Q: An isoleucine on a target helix meets both the framework and CDR3 of this nanobody. The target is an anti-sigma F factor antagonist from unclassified Eubacteriales.

Target: MKLVYKCIGKNMVVKFIGEIDHHQSKTVREEIDSVIYNDNIKNIIFDFSNVDFMDSSGIGMILGRYKKVEDKDGKIFLVNVRGNLDDIFKISGLYSVAQKYNTVSEALEVV

Starting nanobody: EVQLQASGGGLVQAGGSLRLSCAASRSISDFAAMGWYRQAPGKQRELVASIFGDIANLYPDSVKGRFAISRDNAENTVYLQMNSLKPEDTAVYYCNTLTRSFRVFWGQGTQVTVSS

Predicted starting complex, target first:
């Protein structure tokens, strides 16, 4: 599992390659948190184009990042969410604090 | 497996408050999340509150600031405090639990009716 990211101003676009489980969630959040601090990131766009499944530790990772940017009115965007992952995001309550868009470009238009 | 027993519904005037309870048949610390959903006639079931681990309490904008979810792990019970109730909050309220792999267990509903 790998994390690929790109910063565009105060926006971090994060793409996951592989499954996100509890063994890898700590490494993922430490890597993202380092970028948030170093590049003064306000908004995070999570790209799930290569993710079909996530357990509760993955949801916790996303929610933890929401809490980190909340104080500076930062937002979490979820893009390319498909099939079972959309169902997981609905039942977990994630859409109550994060915004769903179809593409990275659409999310970047509203930041 | 888990059985969930929701209670505390009733009839209340607009502006009033109710507290719902959801008692679980086993330890609620075993679950990734616990939540409350509601379904009004002719509408789809929608989330109104969730406790996700020790990380966050989640609310849709329609209830944020008015509803508060909490839990008592010693009593294996989840609560929903509903304040400033509106006629639009009239629905059957359901509690649920989610496992860490997102298997879902539902309780029976409790009716909340908010009169004008």
């Amino acid at each position: 599992m790998k994390l690929v990211y790109k910063c565009i101003g105060k926006n971090m676009v994060v793409k996951f390659i592989g499954e996100i489980d509890h063994h890898q969630s700590k490494t993922v959040r430490e890597e993202i948190d380092s970028v948030i601090y170093n590049d003064n990131i306000k908004n995070i766009i999570f790209d799930f184009s290569n993710v079909d499944f996530m357990d509760s530790s993955g949801i916790g990772m996303i929610l933890g990042r929401y809490k980190k940017v909340e104080d500076k009115d930062g937002k979490i965007f979820l893009v390319n969410v498909r099939g079972n992952l959309d169902d997981i995001f609905k039942i977990s309550g994630l859409y109550s604090v994060a915004q769903k868009y179809n593409t990275v470009s659409e999310a970047l238009e509203v930041v | 497996e888990v059985q969930l027993q929701a209670s505390g519904g009733g009839l209340v005037q607009a502006g009033g408050s109710l507290r719902l309870s959801c008692a679980a048949s086993r330890s609620i610390s075993d679950f990734a999340a616990m939540g409350w959903y509601r379904q009004a006639p002719g509408k789809q079931r929608e989330l109104v509150a969730s406790i996700f681990g020790d990380i966050a309490n989640l609310y849709p904008d329609s209830v944020k600031g008015r509803f508060a979810i909490s839990r008592d792990n010693a009593e294996n019970t989840v609560y929903l405090q509903m304040n400033s109730l509106k006629p639009e909050d009239t629905a059957v309220y359901y509690c649920n639990t989610l496992t860490r792999s997102f298997r879902v267990f539902w309780g029976q509903g409790t009716q909340v009716t908010v009169s004008s």

How does the pair fit together?

A: Every structure and binding effect here is inferred by computation, not observed. Numbering runs sequentially along each chain, without an antibody scheme. That isoleucine, target I91, meets binder Y37, L98 and V104, while CDR2 covers target L63. Edited residues are always the binder's, and the partners they touch are the target's.

Q: The first round is L58T/Y59E, in CDR2. L58 rests on L63, G93 and V97, and Y59 grazes S96. What happens?

A: Computed binding goes down sharply, and no reliable pose emerges. Polar side chains may suit this greasy patch poorly, but the edits cannot be separated.

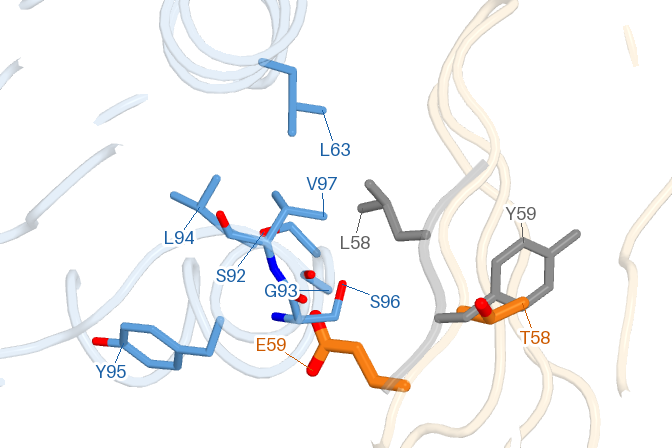
L58T/Y59E overlaid on the earlier pose near L63, S96 and V97, with old side chains gray, new ones orange and target residues blue. Throughout, dashed lines are the polar contacts of just the one model drawn; only those that persist from model to model count as bonds in the text.

Q: What about L58G/R100Y? Besides the L58 contacts, this involves CDR3's R100, which lies against S56 and shares a backbone hydrogen bond with it.

A: The pair ranks far lower, with no dependable pose. Glycine removes the leucine's packing surface, though tyrosine may share the blame.

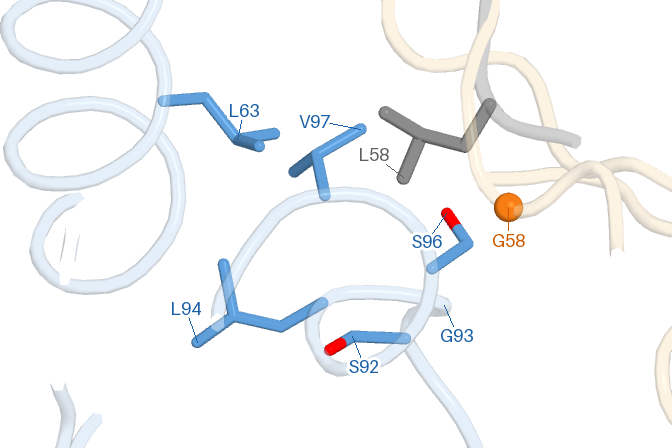
L58G overlaid on the earlier pose near L63, G93 and V97.

Q: And L98N/R100E in CDR3, where L98 touches I91 and R100 touches S56?

A: It is predicted to be very damaging, leaving the pose uncertain. A polar amide beside I91 could be costly, as could reversing a charge.

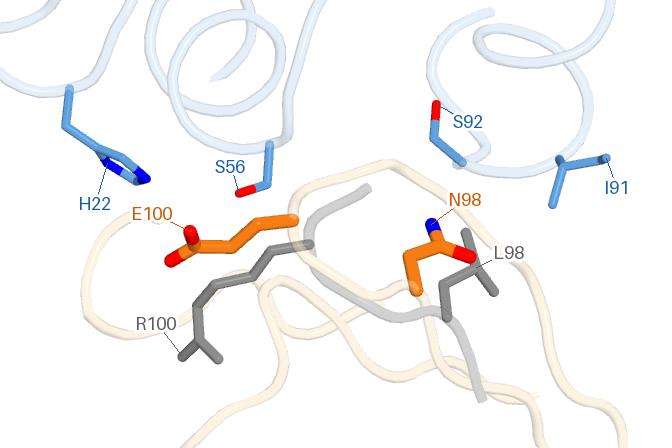
L98N/R100E with target H22, S56 and I91.

Q: How does L58H fare, replacing only the leucine against L63, G93 and V97?

A: It ranks much lower, without a convincing pose. This edit stands alone, suggesting that a flat, polar ring fits the patch badly.

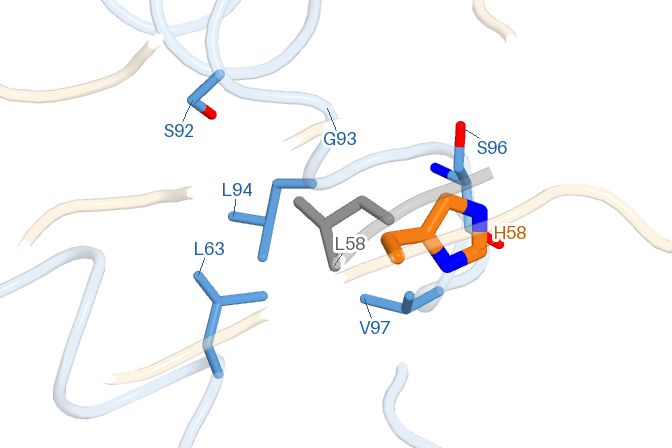
L58H with target L63, G93 and V97.

Q: I55, in CDR2, sits against G60 and L63. What does I55L do?

A: Computed binding goes down. Leucine keeps G60 and makes a backbone hydrogen bond to K67, but loses L63. Binder L98 gains S92, while R100 stops packing against S56. The lost L63 contact may explain the decline in this background.

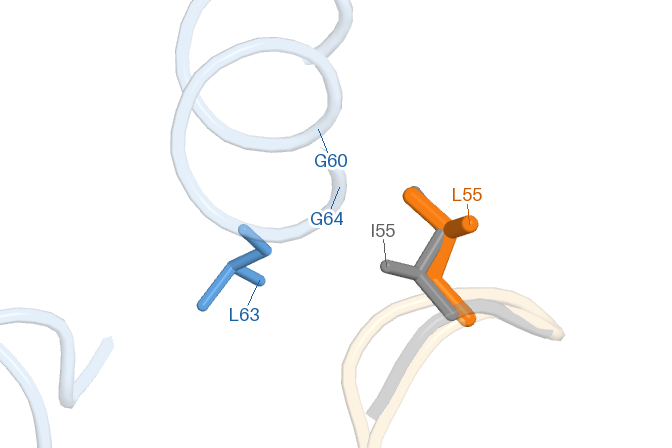
I55L with target G60, L63 and G64.

Q: Next is Y59T/L98I. The tyrosine brushes S96, and the leucine contacts I91.

A: A steep fall in computed binding follows, with no trustworthy pose. Both replacements branch close to the backbone, which might disturb the fit, but neither is isolated.

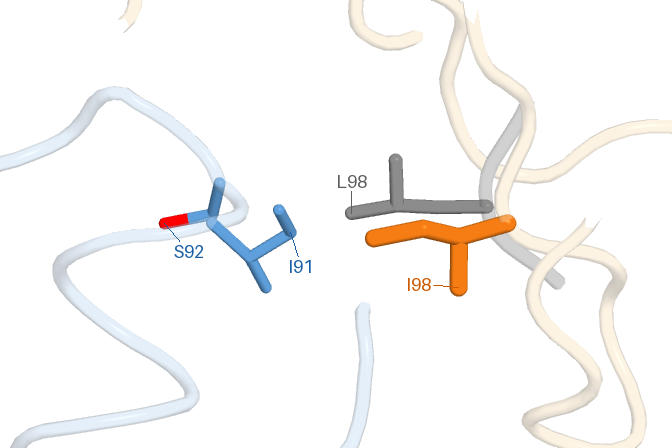
L98I overlaid on the earlier pose near I91 and S92.

Q: CDR3's F102 lies across D55, S56, I59 and I88. How about F102L?

A: It is predicted to be advantageous and becomes the current lead. Leucine retains all but I59. Binder S50 gains a hydrogen bond to the S92 backbone, F52 reaches G60, and R100 trades packing on S56 for another backbone hydrogen bond. L98 loses I91. A smaller hydrophobic side chain may let the surfaces settle together better.

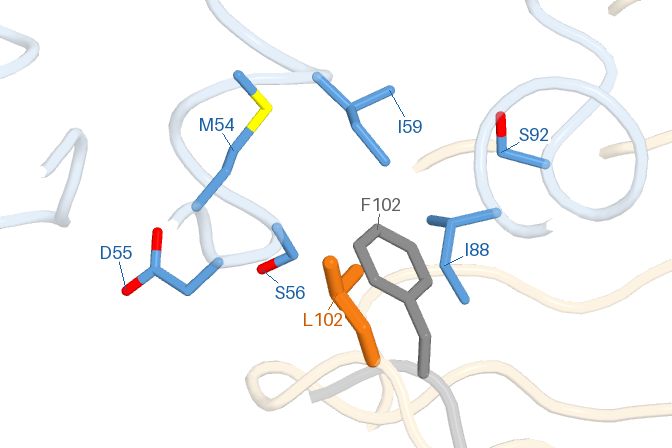
F102L with target D55, S56, I59 and I88.

Q: On that lead, what comes of A32V/Y59W? A32, in CDR1, just skims S56, as Y59 does S96.

A: The variant ranks far lower and has no reliable pose. Both side chains grow, so crowding is plausible at either position.

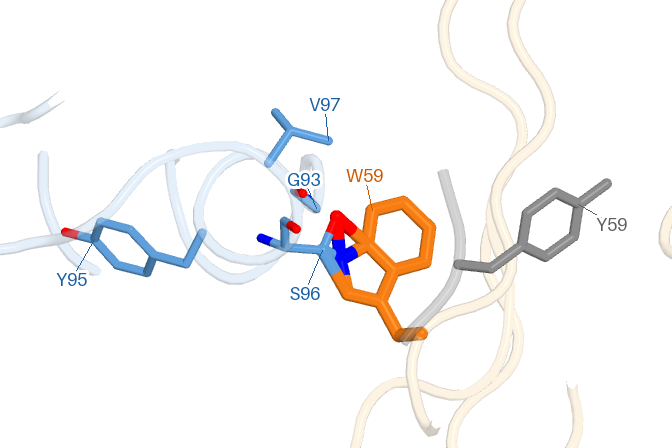
Y59W with target Y95, S96 and V97.

Q: Consider T99D/L102N in CDR3. T99 grazes S56, while L102 contacts D55, S56 and I88.

A: Computed binding goes down. D99 finds no lasting partner. N102 keeps D55 and I88 and hydrogen-bonds to the M54 backbone, but loses S56. That bond may not repay burying a polar group, or the added charge may hurt.

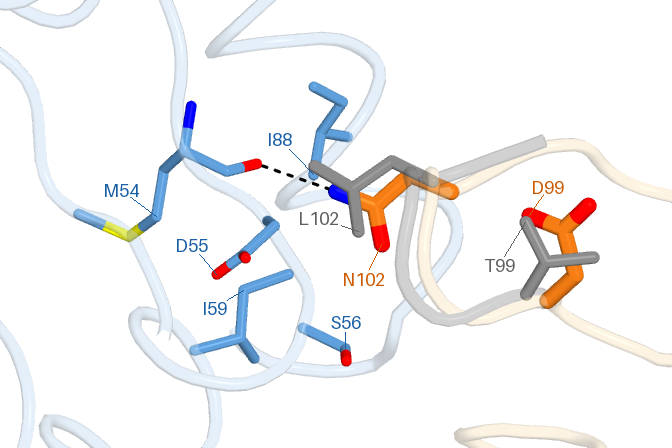
T99D/L102N with target M54, D55, S56 and I88.

Q: I55L returns, now alongside L102. Here I55 touches G60 and L63 and has a backbone hydrogen bond to K67. What results?

A: It is predicted to be tolerated, ranking about level, and is not carried forward. Leucine preserves those contacts and adds packing against K67, while binder L98 reaches I88. Keeping L63 this time may explain the milder outcome.

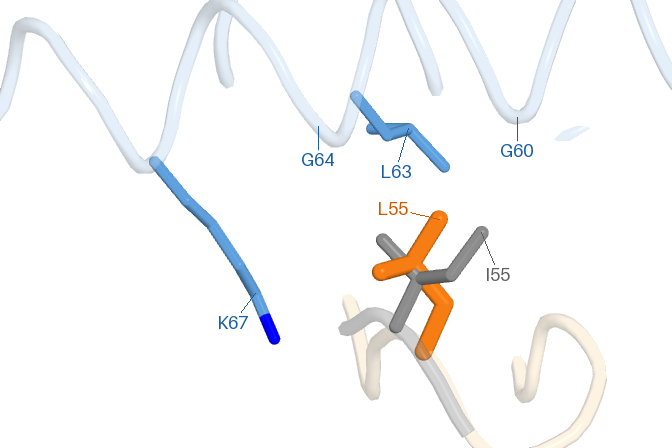
I55L with target G60, L63 and K67.

Q: What of Y59F/V104P? Y59 brushes S96, and CDR3's V104 rests on I91.

A: Computed binding goes up, and both edits join the current lead. Each keeps its partner, while binder L98 regains I91 and L102 reaches I59. Y37's packing on I91, S50's hydrogen bond and F52's G60 contact disappear. Proline may stiffen the loop, or shedding the hydroxyl may help; the credit cannot be assigned.

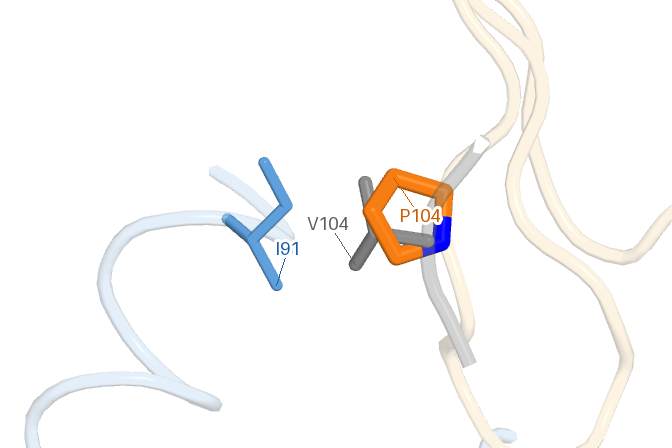
V104P with target I91.

Q: Then comes I55V/L58I. I55 covers G60 and L63, and L58 spans L63, G93 and V97.

A: This ranks lower. V55 holds both partners, but I58 keeps only L63. New contacts from binder L47 to G93, F52 to G60 and A56 to K67 apparently fail to compensate.

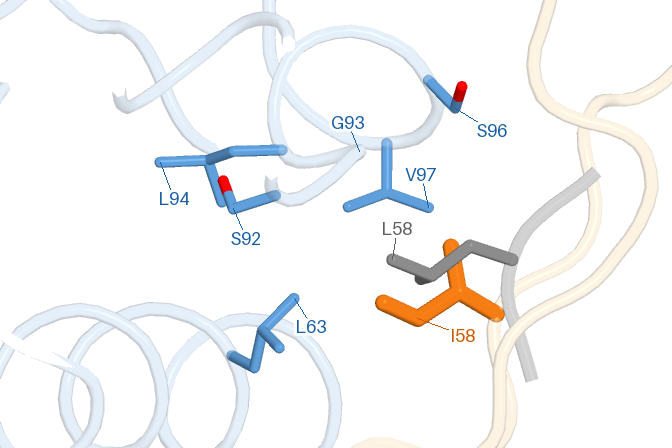
L58I with target L63, G93 and V97.

Q: How about A56G/F59Y in CDR2, where A56 skims K67 and F59 skims S96?

A: It is predicted to be damaging. G56 has no steady partner, and Y59 grazes Y66 and V97. Binder L47 picks up G93 and S96, but L58 loses G93 and L98 loses I91. Either glycine's flexibility or the restored hydroxyl could shift the fit.

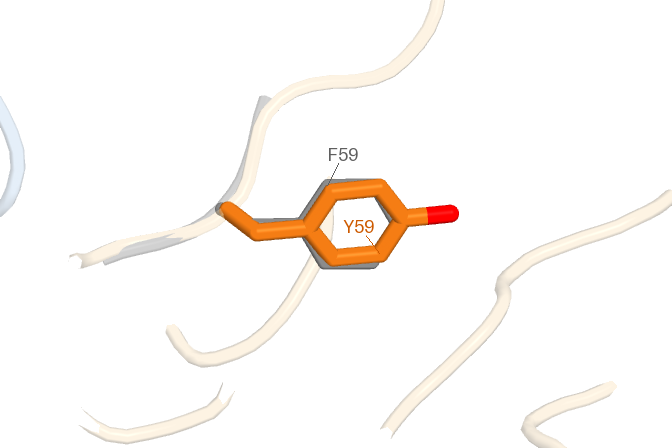
F59Y, with the old binder overlaid on the new pose and no target residue near enough to draw.

Q: And L58I alone, changing the residue that bridges L63, G93 and V97?

A: Down goes computed binding. Isoleucine again touches only L63. The two residues are isomers, so leucine's branch, farther from the backbone, probably provides the needed reach.

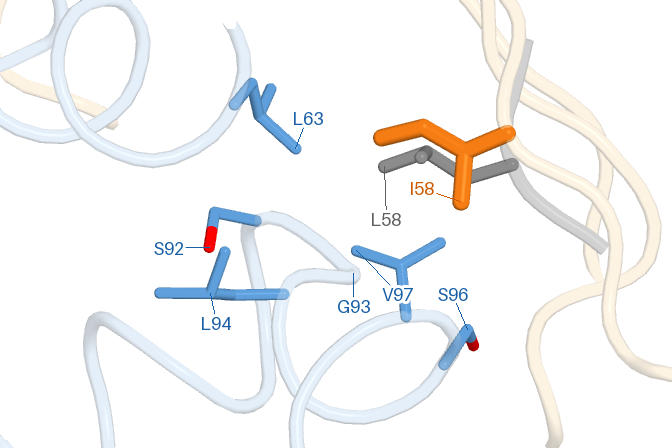
L58I alone with target L63, G93 and V97.

Q: CDR2's F52 lies over S56, I59 and L63. What does F52L bring?

A: It ranks far lower. Leucine keeps I59 and L63 but swaps S56 for S92. Binder A32, A33 and Y37 gain contacts with S56, S92 and K90 respectively, while L58 loses L63 and P104 loses I91. The broad ring seems to hold the surrounding interface in place.

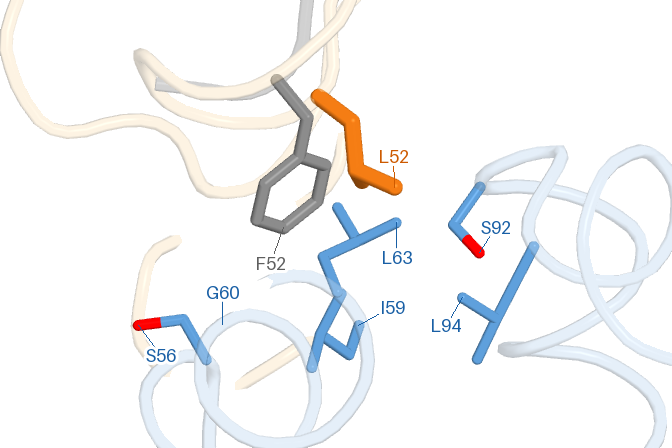
F52L with target S56, I59, L63 and S92.

Q: What happens with F59W, where phenylalanine only brushes S96?

A: It is predicted to be severely damaging, with no credible pose. So light a contact does not explain this, though tryptophan may be too bulky. This edit could also account for the A32V/Y59W result.

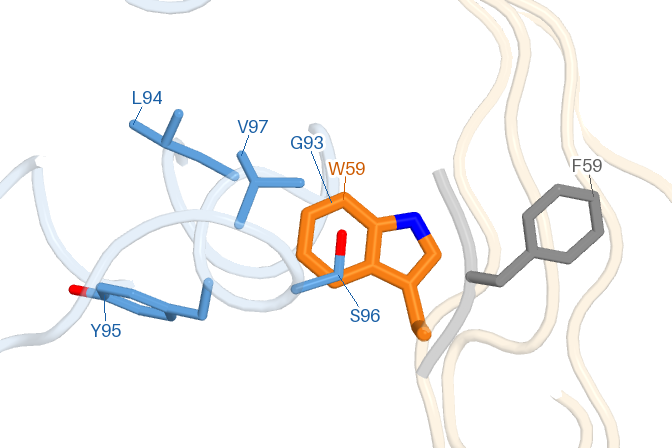
F59W overlaid on the earlier pose near Y95, S96 and V97.

Q: Which design is best overall?

A: The one carrying Y59F/F102L/V104P. It ranks far higher than the start, with moderate confidence in its predicted interface.

Final nanobody: EVQLQASGGGLVQAGGSLRLSCAASRSISDFAAMGWYRQAPGKQRELVASIFGDIANLFPDSVKGRFAISRDNAENTVYLQMNSLKPEDTAVYYCNTLTRSLRPFWGQGTQVTVSS

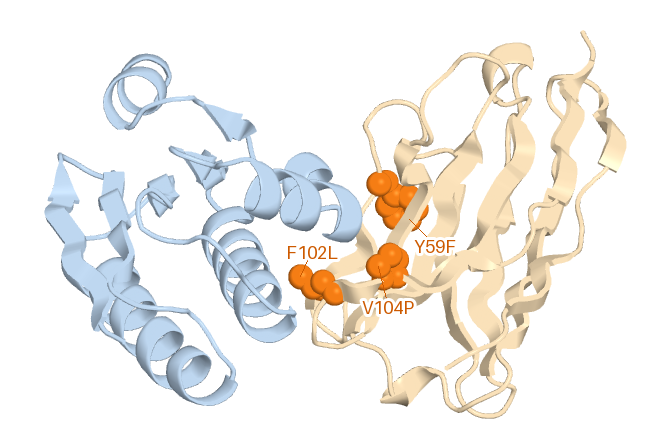
The final complex, with the target pale blue, the binder pale orange and side chains that differ from the start as orange spheres.

Q: So what does this target want from a binder?

A: The predictions favor closely fitted hydrophobic side chains. In CDR2, they favor F52 over target S56, I59 and L63, and L58 across L63, G93 and V97. Position 55 takes isoleucine, or leucine depending on the background. In CDR3, leucine at 102 outranks phenylalanine beside target D55, S56 and I59.

Binder L98, P104 and framework W106 gather around target I91, while Y37 hydrogen-bonds to its backbone and R100 makes backbone hydrogen bonds with S56. P104 and F59 are supported only as a pair.

The predictions argue against histidine or isoleucine at binder position 58, leucine at 52 and tryptophan at 59. Polar replacements at 98 and 102 also look unpromising, though they appear only alongside other edits.